Mutating an antibody Fv against protease inhibitor Inh

Our target was protease inhibitor Inh from Terriglobia: MKTALTLFAITVLPAAAADISGSWKLDGHLENVQIHRVCTLQQTDHKLSGKCKNATDEVVLAGEVDGNNVVWKYEVTYDGSKLTLTFNGTLESATVKGSIETPGAKGDFTATKQ

The starting Fv, numbered sequentially along each chain: VH: EVQLVESGGGLVQPGGSLRLSCAASGFTSKLYVIHWVRQAPGKGLEWIGEILRVSGAVNVHEKFKDRFTISVDKAKNSAYLQMNSLRAEDTAVYYCTRREIYDSPLEMDDVWGQGTLVTVSS VL: DIQLTQSPSSLSASVGDRVTITCRASESIYSQLREFLQWYQQKPGKAPKLLIYAASYLQSGVPSRFSGSGSGTDFTLTISSLQPEDFATYYCQQSLYGVTFGQGTKLEIK

Here is the predicted structure of the unmutated complex.
Amino acid sequence: MKTALTLFAITVLPAAAADISGSWKLDGHLENVQIHRVCTLQQTDHKLSGKCKNATDEVVLAGEVDGNNVVWKYEVTYDGSKLTLTFNGTLESATVKGSIETPGAKGDFTATKQ
Amino acid sequence: EVQLVESGGGLVQPGGSLRLSCAASGFTSKLYVIHWVRQAPGKGLEWIGEILRVSGAVNVHEKFKDRFTISVDKAKNSAYLQMNSLRAEDTAVYYCTRREIYDSPLEMDDVWGQGTLVTVSS
Amino acid sequence: DIQLTQSPSSLSASVGDRVTITCRASESIYSQLREFLQWYQQKPGKAPKLLIYAASYLQSGVPSRFSGSGSGTDFTLTISSLQPEDFATYYCQQSLYGVTFGQGTKLEIK
Repeated sequence: MKTALTLFAITVLPAAAADISGSWKLDGHLENVQIHRVCTLQQTDHKLSGKCKNATDEVVLAGEVDGNNVVWKYEVTYDGSKLTLTFNGTLESATVKGSIETPGAKGDFTATKQ
Repeated sequence: EVQLVESGGGLVQPGGSLRLSCAASGFTSKLYVIHWVRQAPGKGLEWIGEILRVSGAVNVHEKFKDRFTISVDKAKNSAYLQMNSLRAEDTAVYYCTRREIYDSPLEMDDVWGQGTLVTVSS
Repeated sequence: DIQLTQSPSSLSASVGDRVTITCRASESIYSQLREFLQWYQQKPGKAPKLLIYAASYLQSGVPSRFSGSGSGTDFTLTISSLQPEDFATYYCQQSLYGVTFGQGTKLEIK
């Protein structure tokens, strides 16, 4: 009577690659300035592209995704001057939370998938 | 109550220098742009340049770049227009104006000072 | 530089009249779904006062007889029923590529 022991190798599946594609509600602040936009994001491999808009303007977003780490930038034109906002966040479920950075100012944000 | 006050105007000889000050009070934001605008007697408005307070980035119109510089003193909540090699055509009322940077789409906070007169005459 | 050309350079009108002032930009000042065009009123001896921003948005505290319209390169300020206090010079301003003002339109009330 031979009992065959079948070894199940525990395959550690890589965490599903973050797929941030879709529509996201961006809420945050930079100093005392409130930021409220809807961002439509598209992820291809590690690259992120998209657009973020509010009631009066729309900006082009570009960035990268590495696991659950998400970084993107967009540029606001103001009185002929330009201000680049950099968003560094961590994806957890349907939420990205993190910091906003510009030269000389910092803030925080939360993006929630819709 | 928000307020901008220009100072430093006066009479100066051609070739001279003058520094104008723009003192702000009552504002709470660090995200704003200061513009300098001038108006010669009986003439229209002419933009000189701007400074983005948060980064210190300056944009001066090509017409003035070689003679005029713009700076900010964050501690004193003040902006400055340094004018060198002054000419008769620089005679004008000089305004500072401040625009708050908003992500809110339906507001433009636009505050002007009263102006300071610069007279360039022999 | 973007040139802003206002028309007319001056006009005279009666109280109650409808007045139209135009501003033409040498190239489009529309970007990011926004028109970078403002209208200012300036009375003698006073600093300019913002009337209209983003081509068509009325600044708080400005009477509703003032309105703005247009897009791209062609813009209009309208005063629907002139009042005695509307005697002033009016300027358009673009703020997309640096800042430029129009040459002004002087409005005289009879």

Every structure and binding outcome here was predicted by computer, and none was measured.

1. We began with heavy-chain E100L and light-chain Q32Y+L33N+S95Y. Glu100 had no stable contact. Gln32 hydrogen-bonded to the target's backbone at Glu58 and Glu75, Leu33 lay against target Asp57 and Glu58, and Ser95 met target Asp79 and Gly80. When we put these into the binder, predicted affinity fell sharply. No reliable binding geometry emerged, so we could not single out a cause.

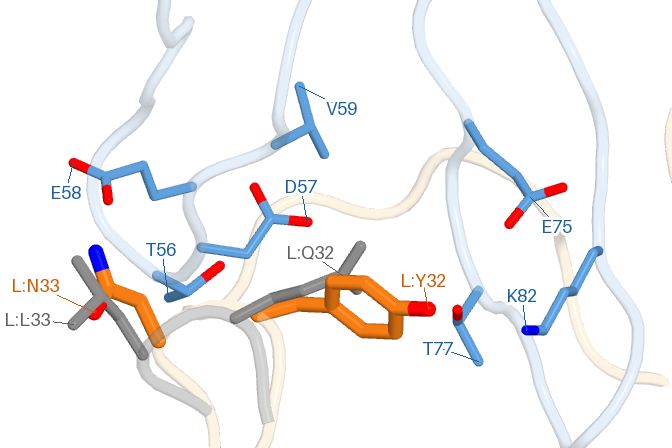
Light-chain Q32Y+L33N overlaid on the earlier pose near target Asp57, Glu58 and Glu75, with old side chains gray, new ones orange and the target blue. Only one of the repeated predictions is pictured each time, with dashes for its possible hydrogen bonds; some don't hold up in repeat predictions, and the text doesn't count them.

2. Next came heavy-chain L31F+I101D with light-chain F36L+L96M. Leu31 rested on the target's Leu30 and Val33, Ile101 on its Tyr78 and Phe36 on its Thr77, while Leu96 grazed its Thr77 and Gly80. My read of the prediction was a large loss in affinity. The model could not place the binder with confidence. Putting a charge where isoleucine had met an aromatic ring may have been costly, but that mutation was not isolated.

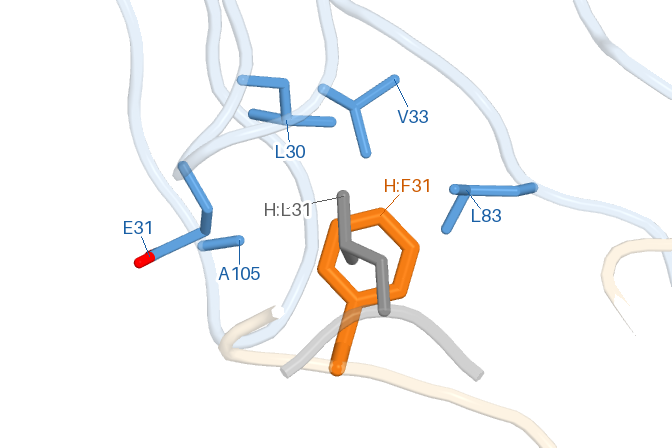
Heavy-chain L31F overlaid on the earlier pose near target Leu30 and Val33.

3. In heavy-chain T28H+R99H, we replaced a threonine that brushed target Asn32 and an arginine that formed a salt bridge with target Asp79. If both were made, the model said, the binder would bind about equally well. His28 still brushed Asn32, and His99 hydrogen-bonded to Asp79, though light-chain Gln32 lost its bond to target Glu75. A hydrogen bond could apparently stand in for the salt bridge. We kept the starting baseline.

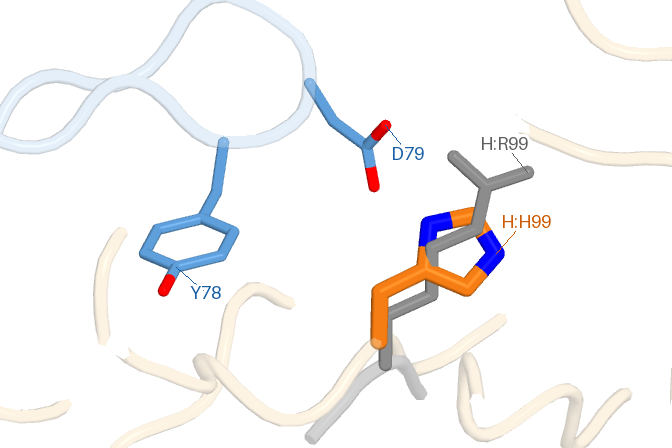
Heavy-chain R99H beside target Tyr78 and Asp79.

4. Heavy-chain I101N with light-chain L33E changed the residues lying against target Tyr78 and against target Asp57 and Glu58, respectively. In our computational screen, the pair was predicted to weaken binding greatly, and it gave no trustworthy pose. Asparagine offered the tyrosine less hydrophobic surface, and glutamate would have faced two other acids. Either could have been responsible.

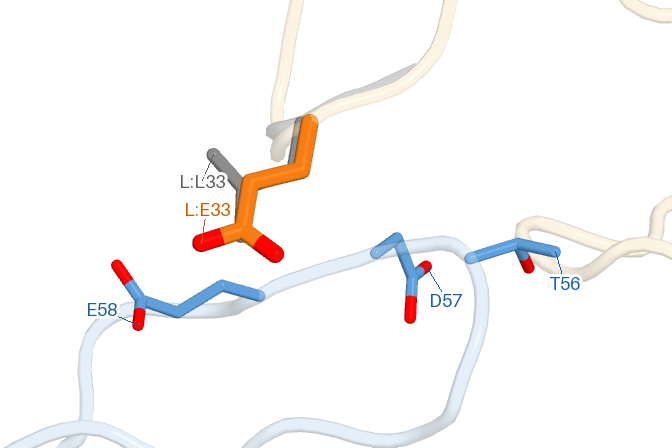
Light-chain L33E overlaid on the earlier pose near target Thr56, Asp57 and Glu58.

5. Light-chain S31Y enlarged a serine that had no lasting contact with the target. When we put it in, predicted affinity held. The tyrosine only skimmed target Thr77, probably burying too little surface to matter, and we left it out.

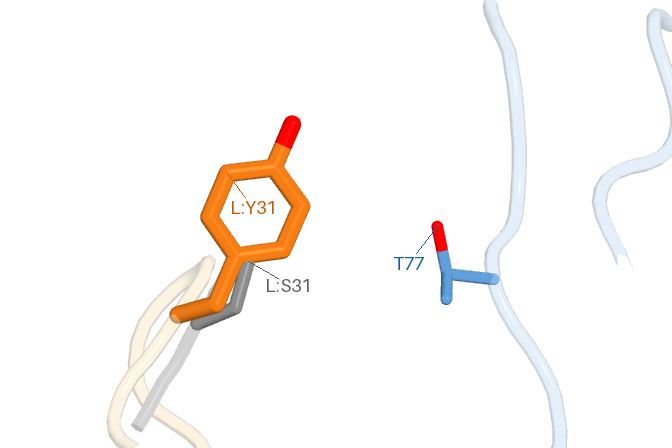
Light-chain S31Y near target Thr77.

6. We then combined heavy-chain L52E+L106S with light-chain F36T+S95H. Leu52 sat against target Leu83, Leu106 grazed target Thr56, Phe36 covered target Thr77, and Ser95 touched target Asp79 and shared a backbone hydrogen bond with Gly80. I read this prediction as a steep drop in affinity. No dependable complex was found. Three hydrophobic side chains had turned polar at once, a plausible cause, although the histidine might also have fitted poorly.

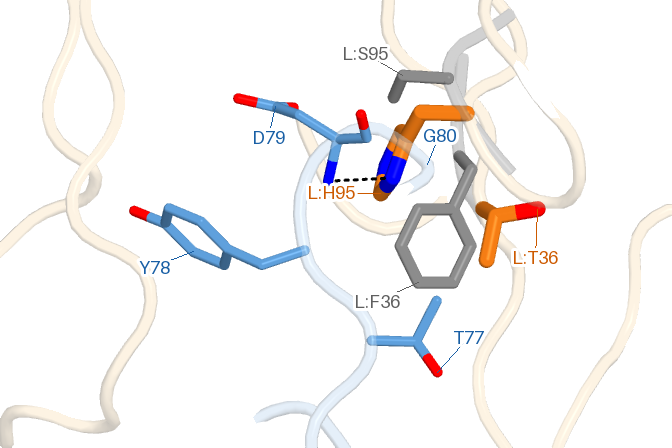
Light-chain S95H+F36T near target Thr77, Tyr78, Asp79 and Gly80.

7. Heavy-chain T28D put an acid in place of the threonine at the edge of target Asn32. With that made, the binder was expected to bind just about as well. Aspartate made the same glancing contact, and heavy-chain Lys30 now touched target Glu31. Position 28 seemed too peripheral to matter much, and the baseline stood.

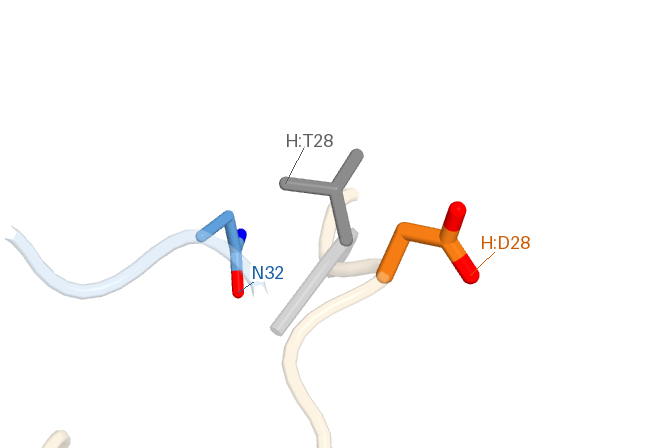
Heavy-chain T28D near target Asn32.

8. Heavy-chain D103N removed the charge from a residue in CDR-H3. Asp103 lay against the target's Ile35, hydrogen-bonded to its His36 backbone and its Asn54, and formed a salt bridge with its Arg37. Our screen predicted weaker binding, with no well-defined pose. Because asparagine is nearly the same shape, I inferred that the carboxylate mattered, as a partner for the arginine or as a hydrogen-bond acceptor.

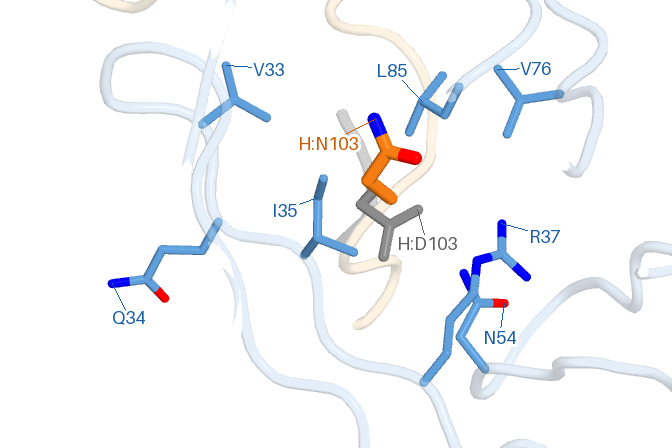
Heavy-chain D103N near target Ile35, Arg37 and Asn54.

9. Heavy-chain G56L added a side chain at a CDR-H2 position with no persistent target contact. When it went into the binder, computed affinity stayed about level. The leucine found no partner either, which probably explained the result, and the baseline was unchanged.

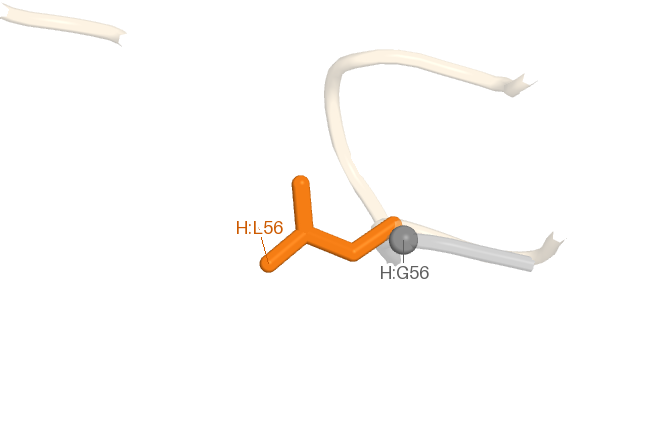
Heavy-chain G56L, with no target residue close enough to draw.

10. Heavy-chain L52R+S55D replaced the leucine against target Leu83 and a serine just within reach of target Pro103. My reading of the model was no real difference in affinity. Arg52 hydrogen-bonded to the target's Tyr78 and Lys82 backbone, and Asp55 settled against its Pro103. Heavy-chain Ile101 picked up target Leu83 and heavy-chain Asp103 bonded to target Tyr74, while heavy-chain Val54 left target Ala105. Gains and losses seemed to cancel, so we kept neither mutation.

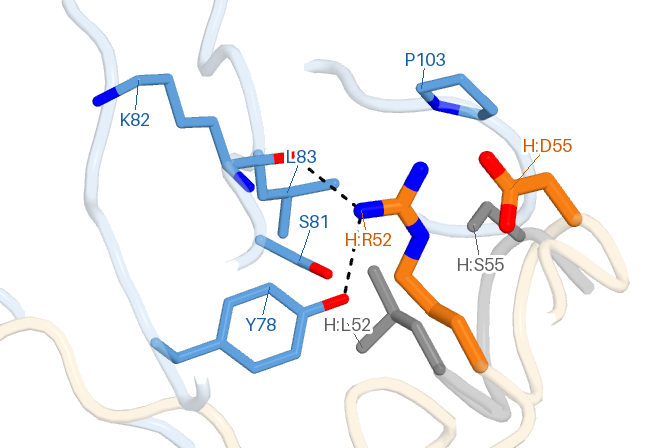
Heavy-chain L52R+S55D near target Tyr78, Lys82, Leu83 and Pro103.

11. This mutant joined heavy-chain D103H+P105L to light-chain Q32V+G98K. Asp103 and Gln32 had the contacts I described earlier, Pro105 rested on target Ala55, and Gly98 skirted target Asp79 and Gly80. If all four were made, the prediction ran, the binder would bind far worse. Its position on the target was left uncertain. Losing the Asp103 carboxylate again was a likely contributor, though the other mutations could have added to the damage.

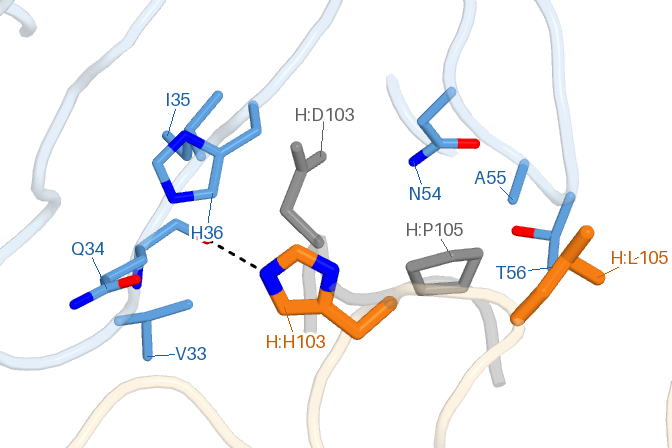
Heavy-chain D103H+P105L near target Ile35, His36, Asn54 and Ala55.

12. Light-chain Q32R changed only the glutamine that bonded to the target's backbone at Glu58 and Glu75. In the screen, it was predicted to strengthen binding. Arg32 formed a salt bridge with target Asp57, lay along target Val76 and Thr77, and hydrogen-bonded to that threonine. Heavy-chain Val54 also reached target Leu83, while light-chain Ser95 lost its bond to target Gly80. A long, positive side chain probably suited this acidic patch. This mutant became the baseline.

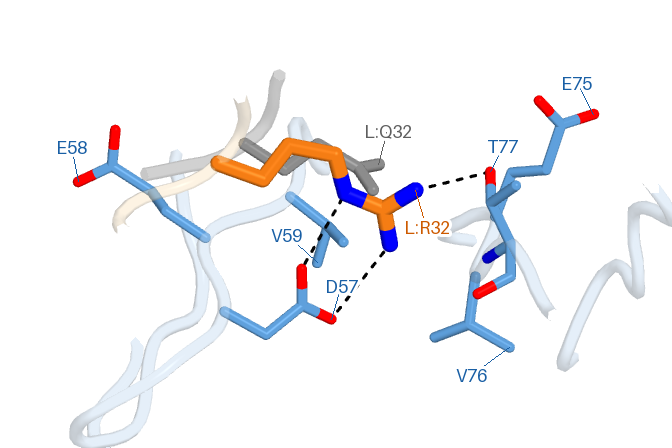
Light-chain Q32R near target Asp57, Glu58, Val76 and Thr77.

13. Light-chain L33G stripped the side chain from the neighboring leucine, which in this baseline spanned target Lys53, Thr56, Asp57 and Glu58. When we introduced it, predicted affinity fell. Glycine made a backbone hydrogen bond with target Thr56, and light-chain Ser95 regained its bond to target Gly80, but heavy-chain His35 no longer packed against target Asp79. The added bonds apparently could not replace leucine's surface, and glycine may have loosened the loop. We retained Leu33.

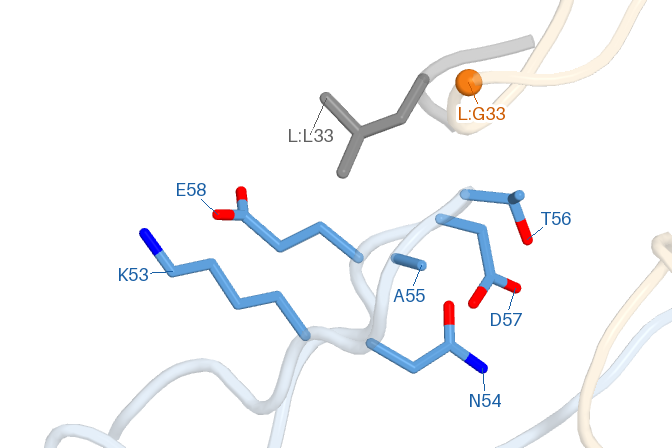
Light-chain L33G near target Lys53, Thr56, Asp57 and Glu58.

14. Heavy-chain L31F+P105L altered the leucine on target Leu30 and Val33 and the proline now on target Ala55 and Thr56. My read here was a predicted gain in affinity. Phe31 kept both hydrophobic partners and extended to target Glu31 and Ala105, the latter no longer touched by heavy-chain Val54. Leu105 leaned on target Thr56 and bonded to it through its own backbone, and heavy-chain Lys30 bonded to the backbone of target Gly104. The ring's broader coverage may have helped, but I could not divide the credit. Both mutations had appeared in weaker mutants, 2 and 11, so those results had not ruled them out. We carried both forward.

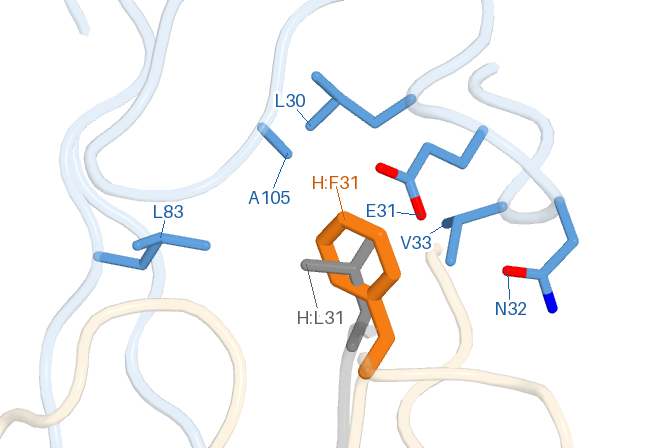
Heavy-chain L31F near target Leu30, Glu31, Val33 and Ala105.

15. We next tried heavy-chain I34L+G56L+D109Y with light-chain Y57R. None of the three heavy-chain residues held a stable contact, and Tyr57 only grazed target Thr56. If these were made, the model indicated, the binder would bind better. Arg57 pressed against Thr56, while the new heavy-chain residues still had no lasting partner. Heavy-chain Val33 gained target Tyr78, but heavy-chain Ser29, Lys30 and Asp103 lost contacts with target Asn32, Glu31 and Asn54, respectively. These shifts did not clearly explain the gain, and all four mutations entered the baseline together.

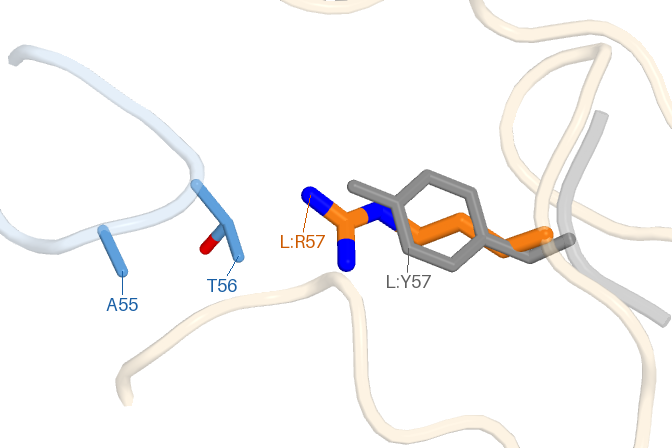
Light-chain Y57R near target Ala55 and Thr56.

16. Heavy-chain F31G+S55N+L105V+L106V changed residues in all three heavy-chain CDRs. Phe31 covered target Leu30, Glu31, Val33 and Ala105, and Ser55 brushed target Leu83 and Pro103. Leu105 by now lacked a stable contact, while Leu106 lay on target Thr56. Our screen predicted much weaker binding, and no convincing pose remained. I suspected the loss of the phenylalanine ring, though it was never tested alone. The baseline stood.

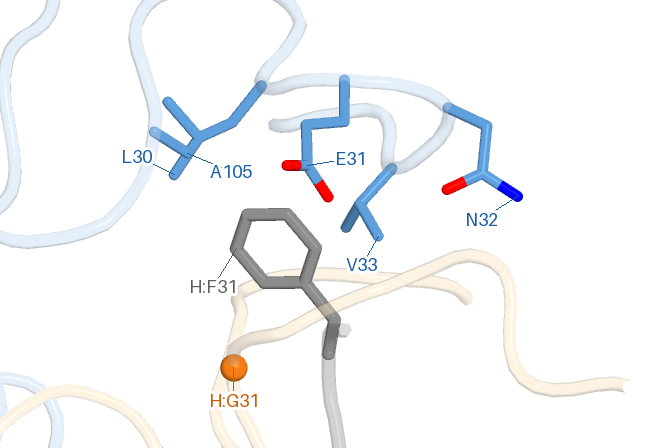
Heavy-chain F31G near target Leu30, Glu31, Val33 and Ala105.

The best design was therefore mutant 15, carrying heavy-chain L31F+I34L+G56L+P105L+D109Y and light-chain Q32R+Y57R. It was predicted to bind far better than the start, with moderate confidence in the modelled interface.

Its sequence was: VH: EVQLVESGGGLVQPGGSLRLSCAASGFTSKFYVLHWVRQAPGKGLEWIGEILRVSLAVNVHEKFKDRFTISVDKAKNSAYLQMNSLRAEDTAVYYCTRREIYDSLLEMYDVWGQGTLVTVSS VL: DIQLTQSPSSLSASVGDRVTITCRASESIYSRLREFLQWYQQKPGKAPKLLIYAASRLQSGVPSRFSGSGSGTDFTLTISSLQPEDFATYYCQQSLYGVTFGQGTKLEIK

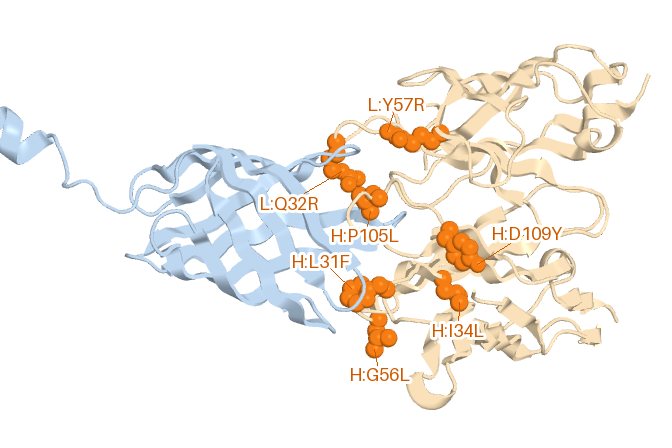
The final complex, with the target pale blue, the binder pale orange and side chains that differ from the start as orange spheres.

So what did this target want? On the heavy chain, the predictions favored a large hydrophobic residue at 31, over target Leu30 and Val33, and an aspartate at 103, reaching the target's His36 backbone. The target's Tyr78 and Leu83 were covered by heavy-chain Val33, Leu52, Val54 and Ile101, although arginine was tolerated at 52 alongside S55D. Its Asp79 was held by hydrogen-bond donors at heavy-chain 35 and 99, and its Gly80 backbone by heavy-chain Glu50 and Asn59.

On the light chain, the predictions favored arginine at 32 and leucine at 33, facing the target's acidic Asp57 and Glu58, with Arg57 of the binder beside target Thr56. The salt bridges seen earlier for light-chain Arg32 and heavy-chain Asp103 were absent from the final model, so I would trust those residue choices more than any particular bond.

The clearest things to avoid were neutralizing heavy-chain Asp103 and removing the side chain of light-chain Leu33. Polar replacements at heavy-chain 101, smaller residues at light-chain 36 and larger ones at light-chain 95 also deserved caution, though they appeared only in combinations. Single mutations at the fringe, at heavy-chain 28 or 56 or light-chain 31, did little for predicted affinity.